The target is the DUF4817 domain-containing protein from Araneoidea, or possibly one domain of it.

Target sequence: MWTPQQKAQCVSWFIETKSDTQVQRNFRTNFQRDPPSRPSIRAWHTSFMSTGSVLHKSGAGRPSTSPENVERIRP

Starting binder: EEEEEEEEEEEEEELLEEIERELKKAKKMAKEVARISGGPEAVRMMRGIVSLVTSLRNGGMPPKLIKKIVKTFLKAFIKRIKALLKKKQ

This is the structural model for those sequences.
């Protein structure tokens, strides 16, 4: 489980360095703990760029998908 | 020693005021971009940043660190809205 502070710091470092590996190094130095996975760091950055927040983890769906919940065939 | 503590409290208040000024500027830009682009992306992103700052303050993060993080996030926000404006041209 990751705190808002830890997530924010990771995203901030990712914006600055463009390197998920460097974020892991910074995290280890700063928090003295195992860092988040590289995919997690990238996902948090993507969430921030999409919604402006790293706090919520709502649904996995696409951000801008048209609803086709009664679609019987591919459009 | 107490003098130093009082100076640190004033410095922290100045940092928080700087953060609020930066957020105010970004909120203005977000509203203008939303008006021009017709989409919610800039306002949504700005709302997320404000919510994050609130969480960091409630969690007790030092104002110096909050300012650093906010500045980094706002730089990314500005690049994002500039890109949005170019695509709407």
């Amino acid at each position: 489980m990751w705190t808002p502070q830890q997530k924010a710091q990771c995203v901030s470092w990712f914006i600055e360095t463009k390197s998920d590996t460097q974020v892991q190094r910074n995290f280890r130095t700063n928090f003295q703990r195992d860092p988040p996975s590289r995919p997690s760091i990238r996902a948090w950055h993507t969430s921030f760029m999409s919604t402006g927040s790293v706090l919520h983890k709502s649904g996995a769906g696409r951000p801008s998908t048209s609803p086709e919940n009664v679609e019987r065939i591919r459009p | 020693e107490e003098e130093e503590e009082e100076e640190e409290e004033e410095e922290e208040e100045e940092l928080l005021e700087e953060i609020e000024r930066e957020l105010k500027k970004a909120k203005k830009m977000a509203k203008e971009v939303a008006r021009i682009s017709g989409g919610p992306e800039a306002v949504r992103m700005m709302r997320g940043i404000v919510s994050l700052v609130t969480s960091l303050r409630n969690g007790g993060m030092p104002p110096k660190l909050i300012k650093k993080i906010v500045k980094t996030f706002l730089k990314a926000f500005i690049k994002r809205i500039k890109a949005l404006l170019k695509k709407k041209q």

All structures and binding effects here are computer predictions, not measurements.

## Step 1

Problem: How do R44I and M45L in the binder's second helix, with I69T in its third, affect the parent (the best design so far)?

Solution: They bring a large predicted loss, and the starting design remains the parent. Its R44 and M45 cover target F48, M49, T51 and G52, while its I69 meets target Q9 and S12. Smaller replacements may leave gaps, but the variant cannot be placed reliably enough to tell.

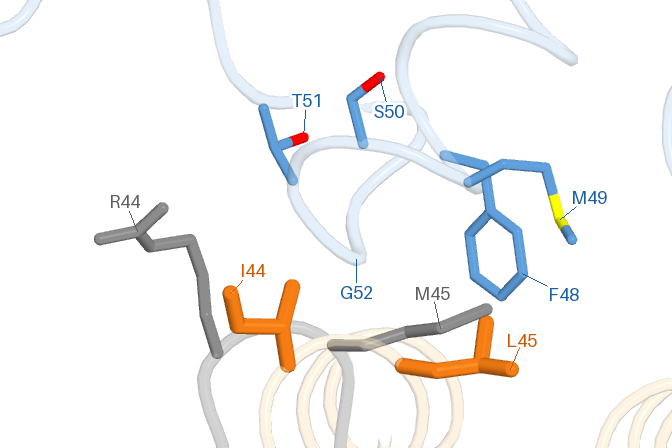
Binder edits M45L and R44I beside target F48, M49 and T51, with old side chains gray, new ones orange and target residues blue. Each close-up shows one of several predicted models, with close polar atoms joined by dashes; the discussion ignores those that don't recur across predictions.

## Step 2

Problem: What follows from M45V, L52I and L56F in the second helix?

Solution: The variant is predicted to bind far more weakly and is dropped. Parent L52 touches target A8 and L55, and parent L56 touches target Q5 and A8. Altered branching and bulk could spoil this fit, though the new binding geometry is uncertain.

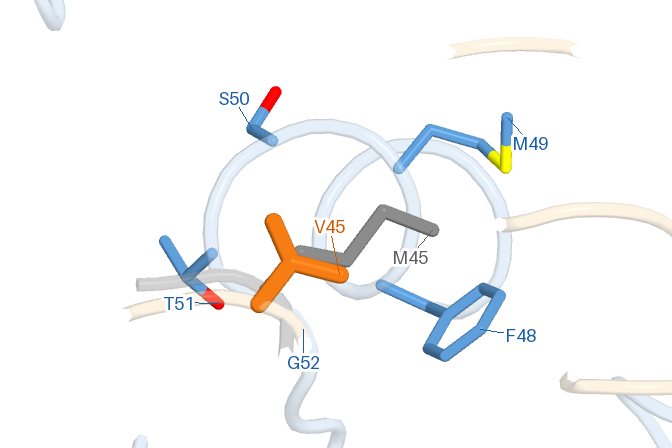
M45V, overlaid on the parent's pose, near target F48, M49 and G52.

## Step 3

Problem: Does the second helix accept G48Y with I49T?

Solution: The pair is predicted to be deleterious, so the parent stays. Parent G48 grazes target G52 and S53, perhaps leaving little room for tyrosine, and threonine offers target F48 less nonpolar surface than isoleucine. No dependable complex emerges to test either idea.

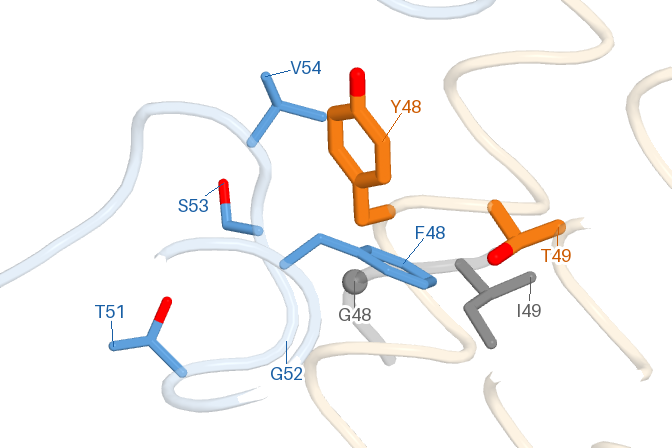
G48Y and I49T near target F48, G52 and S53.

## Step 4

Problem: How do S51N, L56E and R80S fare?

Solution: They come out far behind in the prediction and are discarded. Parent S51 only brushes target L55, but L56E puts charge near target A8, and R80S shortens the side chain reaching target M49. Without a reliable pose, the cause stays open.

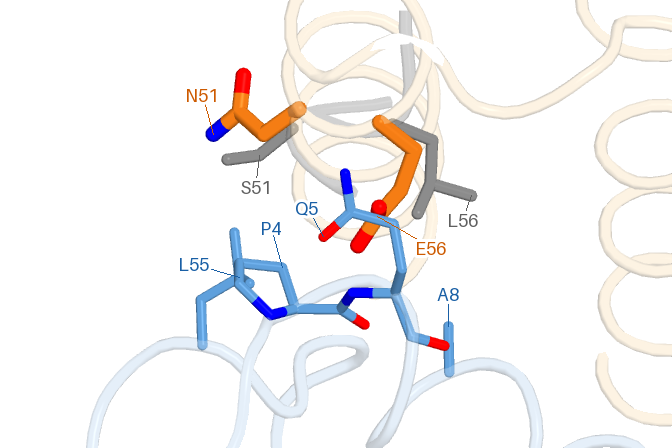
L56E and S51N, overlaid on the parent's pose, near target Q5, A8 and L55.

## Step 5

Problem: What happens with I49L, L52Y and F73L?

Solution: The result is a much poorer predicted binder, and the parent stands. Its F73, in the third helix, spans target A8, V11, S12, I15 and F48. All these edits reshape nonpolar contacts, and the variant's uncertain placement prevents singling one out.

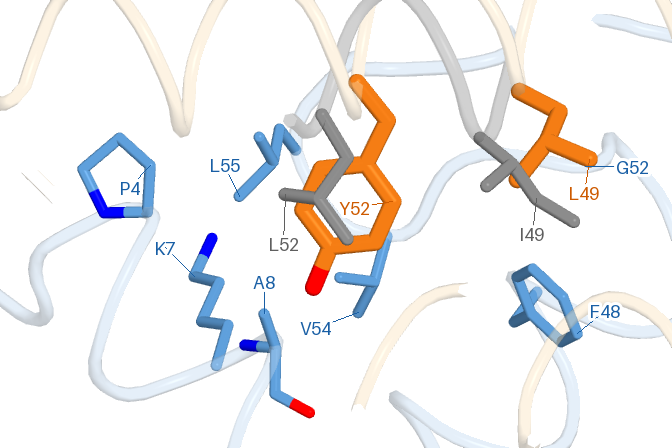
L52Y and I49L near target A8, F48 and L55.

## Step 6

Problem: What if F73L is paired with R80N?

Solution: The pair is predicted to be neutral and is not adopted. Binder L73 retains only target V11 and F48, while N80 still touches target M49. Binder I69 gains target A8, and K79 no longer sits near the like charge of target K18, possibly compensating. Leucine alone therefore seems unlikely to explain step 5.

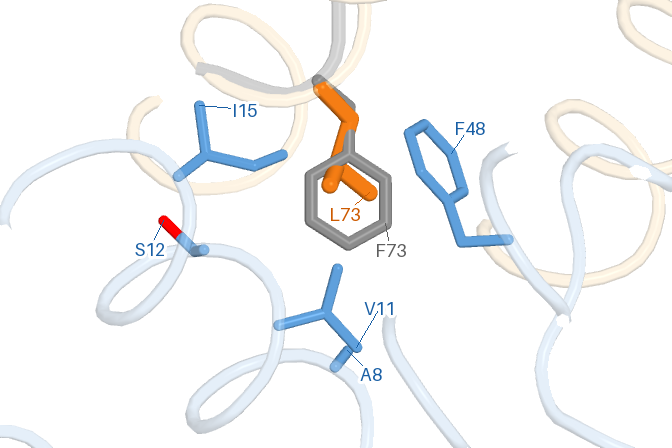
F73L among target A8, V11, S12, I15 and F48.

## Step 7

Problem: How does the parent respond to L56N, L65Y and F73W?

Solution: A steep predicted loss rules them out. Asparagine replaces a nonpolar contact with target A8, tyrosine enlarges a residue skimming target Q9, and tryptophan may overfill the site beside target V11. These remain guesses, as no convincing complex is found.

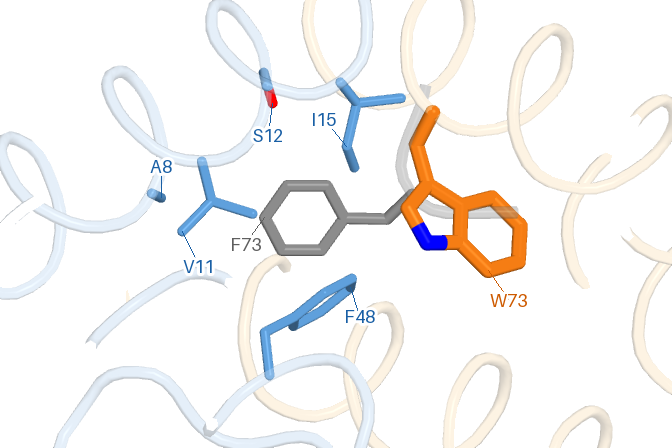
F73W among target A8, V11, S12, I15 and F48.

## Step 8

Problem: What is the effect of M45L, L52R and G59S?

Solution: They are predicted to be strongly deleterious and are set aside. Arginine may be too long and charged for the space by target A8 and L55, and serine adds a side chain where glycine skirts target Q5. The variant's own contacts are unresolved.

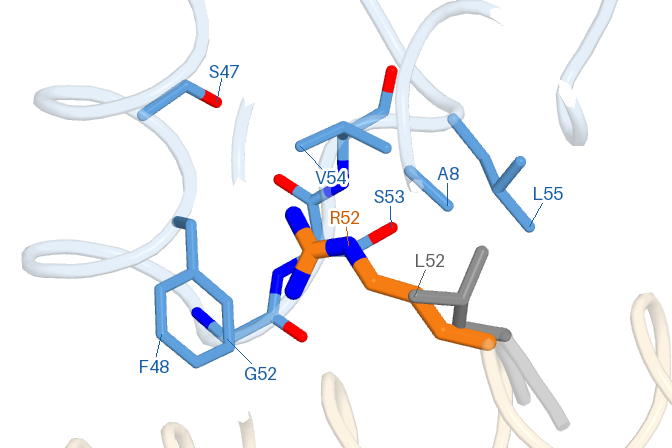
L52R, overlaid on the parent's pose, near target A8, V54 and L55.

## Step 9

Problem: Where do L52F, L56E and I69E leave the design?

Solution: It falls far behind in the prediction, leaving the parent unchanged. Glutamates replace hydrophobic residues facing target Q5, A8, Q9 and S12, while a ring could crowd target L55. Burying unpaired charge is costly, although no trustworthy pose confirms that here.

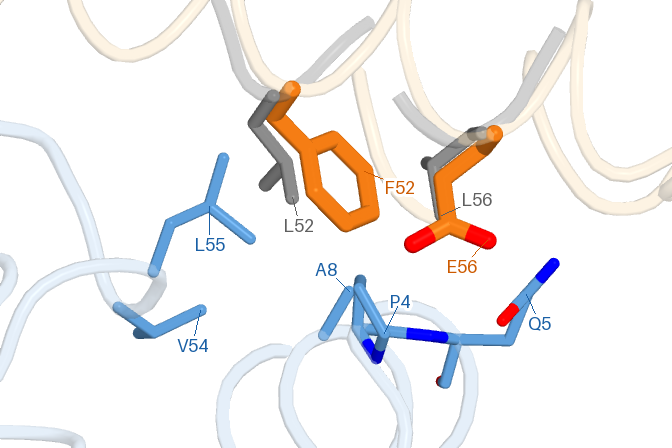
L52F and L56E, overlaid on the parent's pose, near target Q5, A8 and L55.

## Step 10

Problem: What do G48D and L65D do?

Solution: The variant is predicted to bind much more weakly and is rejected. Its placement is unclear, and the original residues only graze target G52, S53 and Q9. Even lightly contacting positions may lack the room or water exposure that aspartate needs.

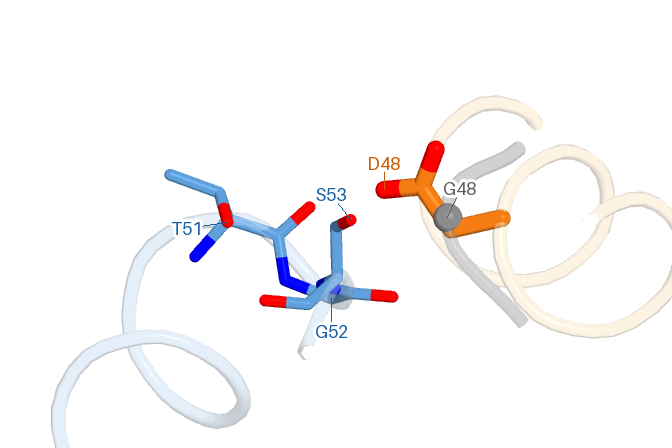
G48D beside target T51, G52 and S53.

## Step 11

Problem: How do E4N, in the first helix, F73M and R80K compare with the parent?

Solution: They give a predicted gain and form the new parent. Binder K80 hydrogen-bonds to the backbone of target M49, where arginine simply rested against that residue. Binder M73 keeps target A8, V11 and F48 but loses S12 and I15, and binder position 4 has no lasting contact either way. The hydrogen bond is a plausible, unisolated contributor.

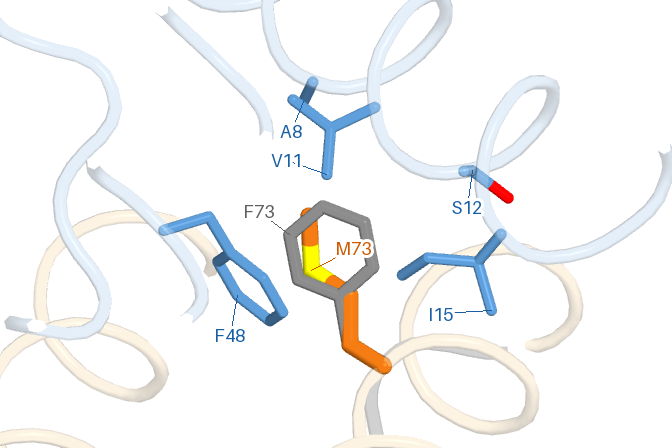
F73M among target A8, V11, S12, I15 and F48.

## Step 12

Problem: What comes of L52T, S55A and K68Q?

Solution: This is a better predicted binder, and all three edits carry forward. Binder T52 trades leucine's contacts with target A8 and V54 for a hydrogen bond to the backbone of target G52. Binder A55 meets target L55, whereas serine grazed target P4, and position 68 stays off the interface. Smaller side chains may let the helix settle against this target loop.

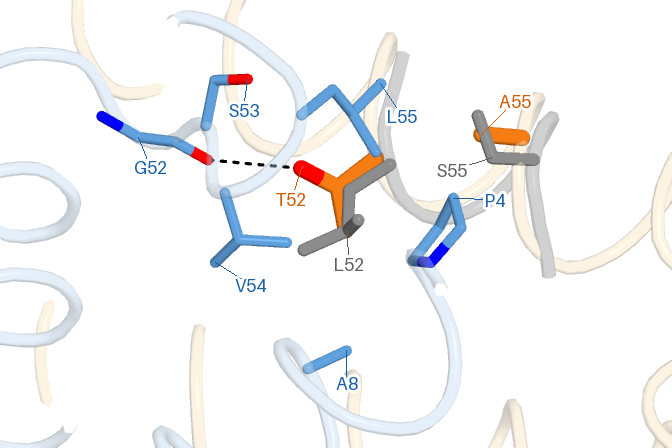
L52T and S55A near target P4, G52, V54 and L55.

## Step 13

Problem: What does M73F do alongside L84I?

Solution: The variant is predicted to bind more tightly and becomes the parent. Methionine was by now touching only target A8 and F48, and the ring recovers V11, S12 and I15. Binder position 84 makes no consistent contact, so fuller packing is the likelier cause, though the edits are not separated.

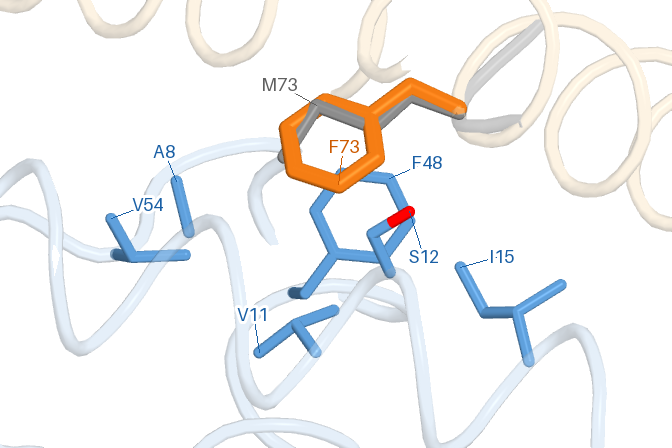
M73F among target A8, V11, S12, I15 and F48.

## Step 14

Problem: Do M45F and L65V change the picture?

Solution: The prediction is essentially unchanged, so the parent is retained. Binder F45 adds target T51 and G52 to F48 and M49, and V65 skims target Q9 as leucine did. Binder A76 exchanges target I15 for F48. The broader contact brings no evident advantage.

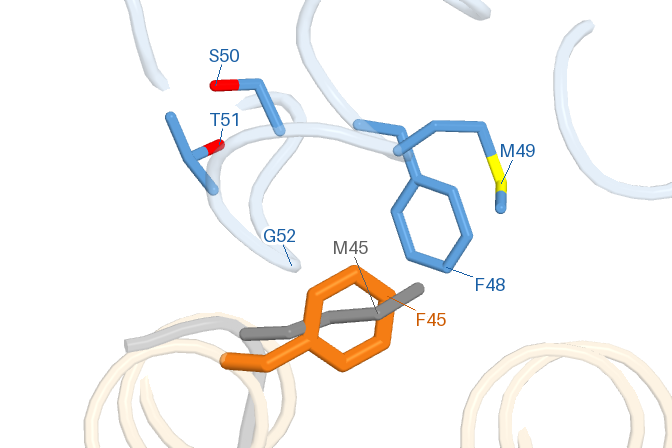
M45F beside target F48, M49, T51 and G52.

## Step 15

Problem: How does M45L fare with T72H in the third helix?

Solution: The pair comes out behind in the prediction and is not kept. Binder L45 holds target M49 but loses F48. Binder H72 still touches target S12, I15 and E16, but hydrogen-bonds to S12 instead of E16. Binder K80 also loses its backbone bond. Any of these could contribute.

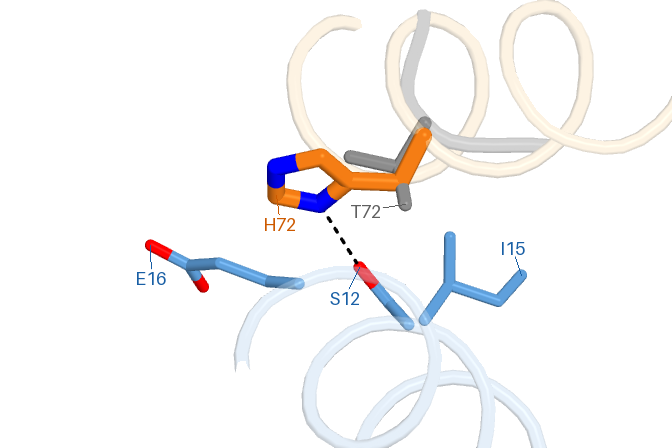
T72H beside target S12, I15 and E16.

## Step 16

Problem: What results from F73Y with M61F, in the binder's connecting loop?

Solution: A large predicted loss leaves the parent in place. Binder F61 touches target Q5 as methionine did, and Y73 keeps phenylalanine's contacts while hydrogen-bonding to the backbone of target A8. Binder T52 loses its backbone bond, which in this parent goes to target V54. Accommodating the hydroxyl may shift the binder, but the contacts hardly explain so large a drop.

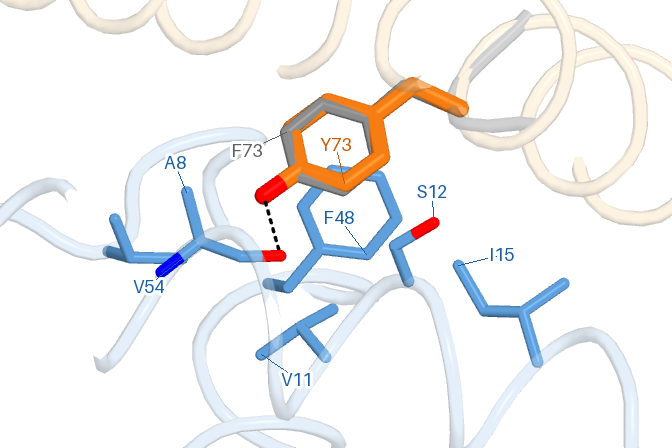
F73Y among target A8, V11, S12, I15 and F48.

## Step 17

Problem: What about T52H with L65N?

Solution: They are predicted to be highly deleterious and are dropped. Binder H52 touches target A8, V54 and L55, but its backbone hydrogen bond goes to target P4 instead of V54. Binder N65 loses the faint contact with target Q9, and I49 loses target G52. The ring may wedge the helix away from the loop.

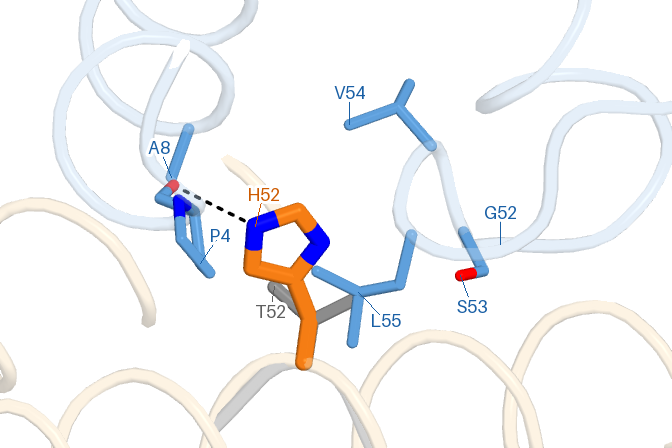
T52H near target P4, A8, V54 and L55.

## What the predictions favor

The best design comes from step 13 and carries E4N, L52T, S55A, K68Q, R80K and L84I, with F73 restored. It is a far better predicted binder than the start, with a confidently modelled interface.

Final binder: EEENEEEEEEEEEELLEEIERELKKAKKMAKEVARISGGPEAVRMMRGIVSTVTALRNGGMPPKLIKQIVKTFLKAFIKKIKAILKKKQ

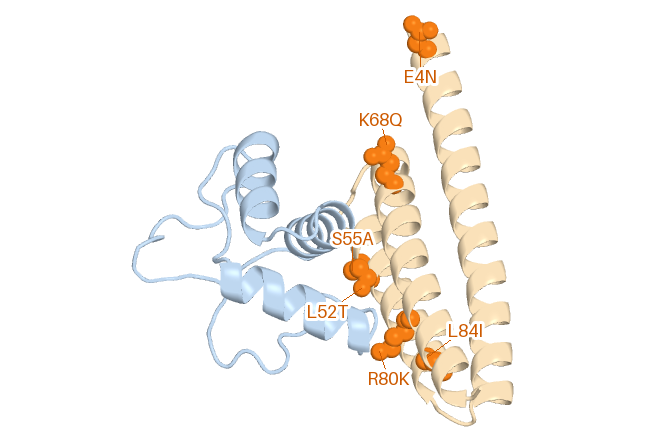
The final complex, with the target pale blue, the binder pale orange and side chains differing from the start as orange spheres.

The predictions favor a hydrophobic center. Binder F73 spans target A8, V11, S12, I15 and F48, with leucine and methionine tolerated in some combinations. Binder M45 and I49 cover target F48, while L56 and I69 flank target A8.

Along the target's T51 to L55 loop, they favor small residues: binder G48 and I49 form backbone-to-backbone hydrogen bonds, T52 bonds to the backbone of target V54, and A55 rests against target L55. At the edges, polar side chains fit, with binder T72 and K75 engaging target E16 and K80 reaching the backbone of target M49.

The poorer predicted binders suggest avoiding rings or arginine at binder position 52, side chains at 48, polar residues at 56 and 69, and anything larger than phenylalanine at 73. Since edits always come in groups, each of these preferences is an inference.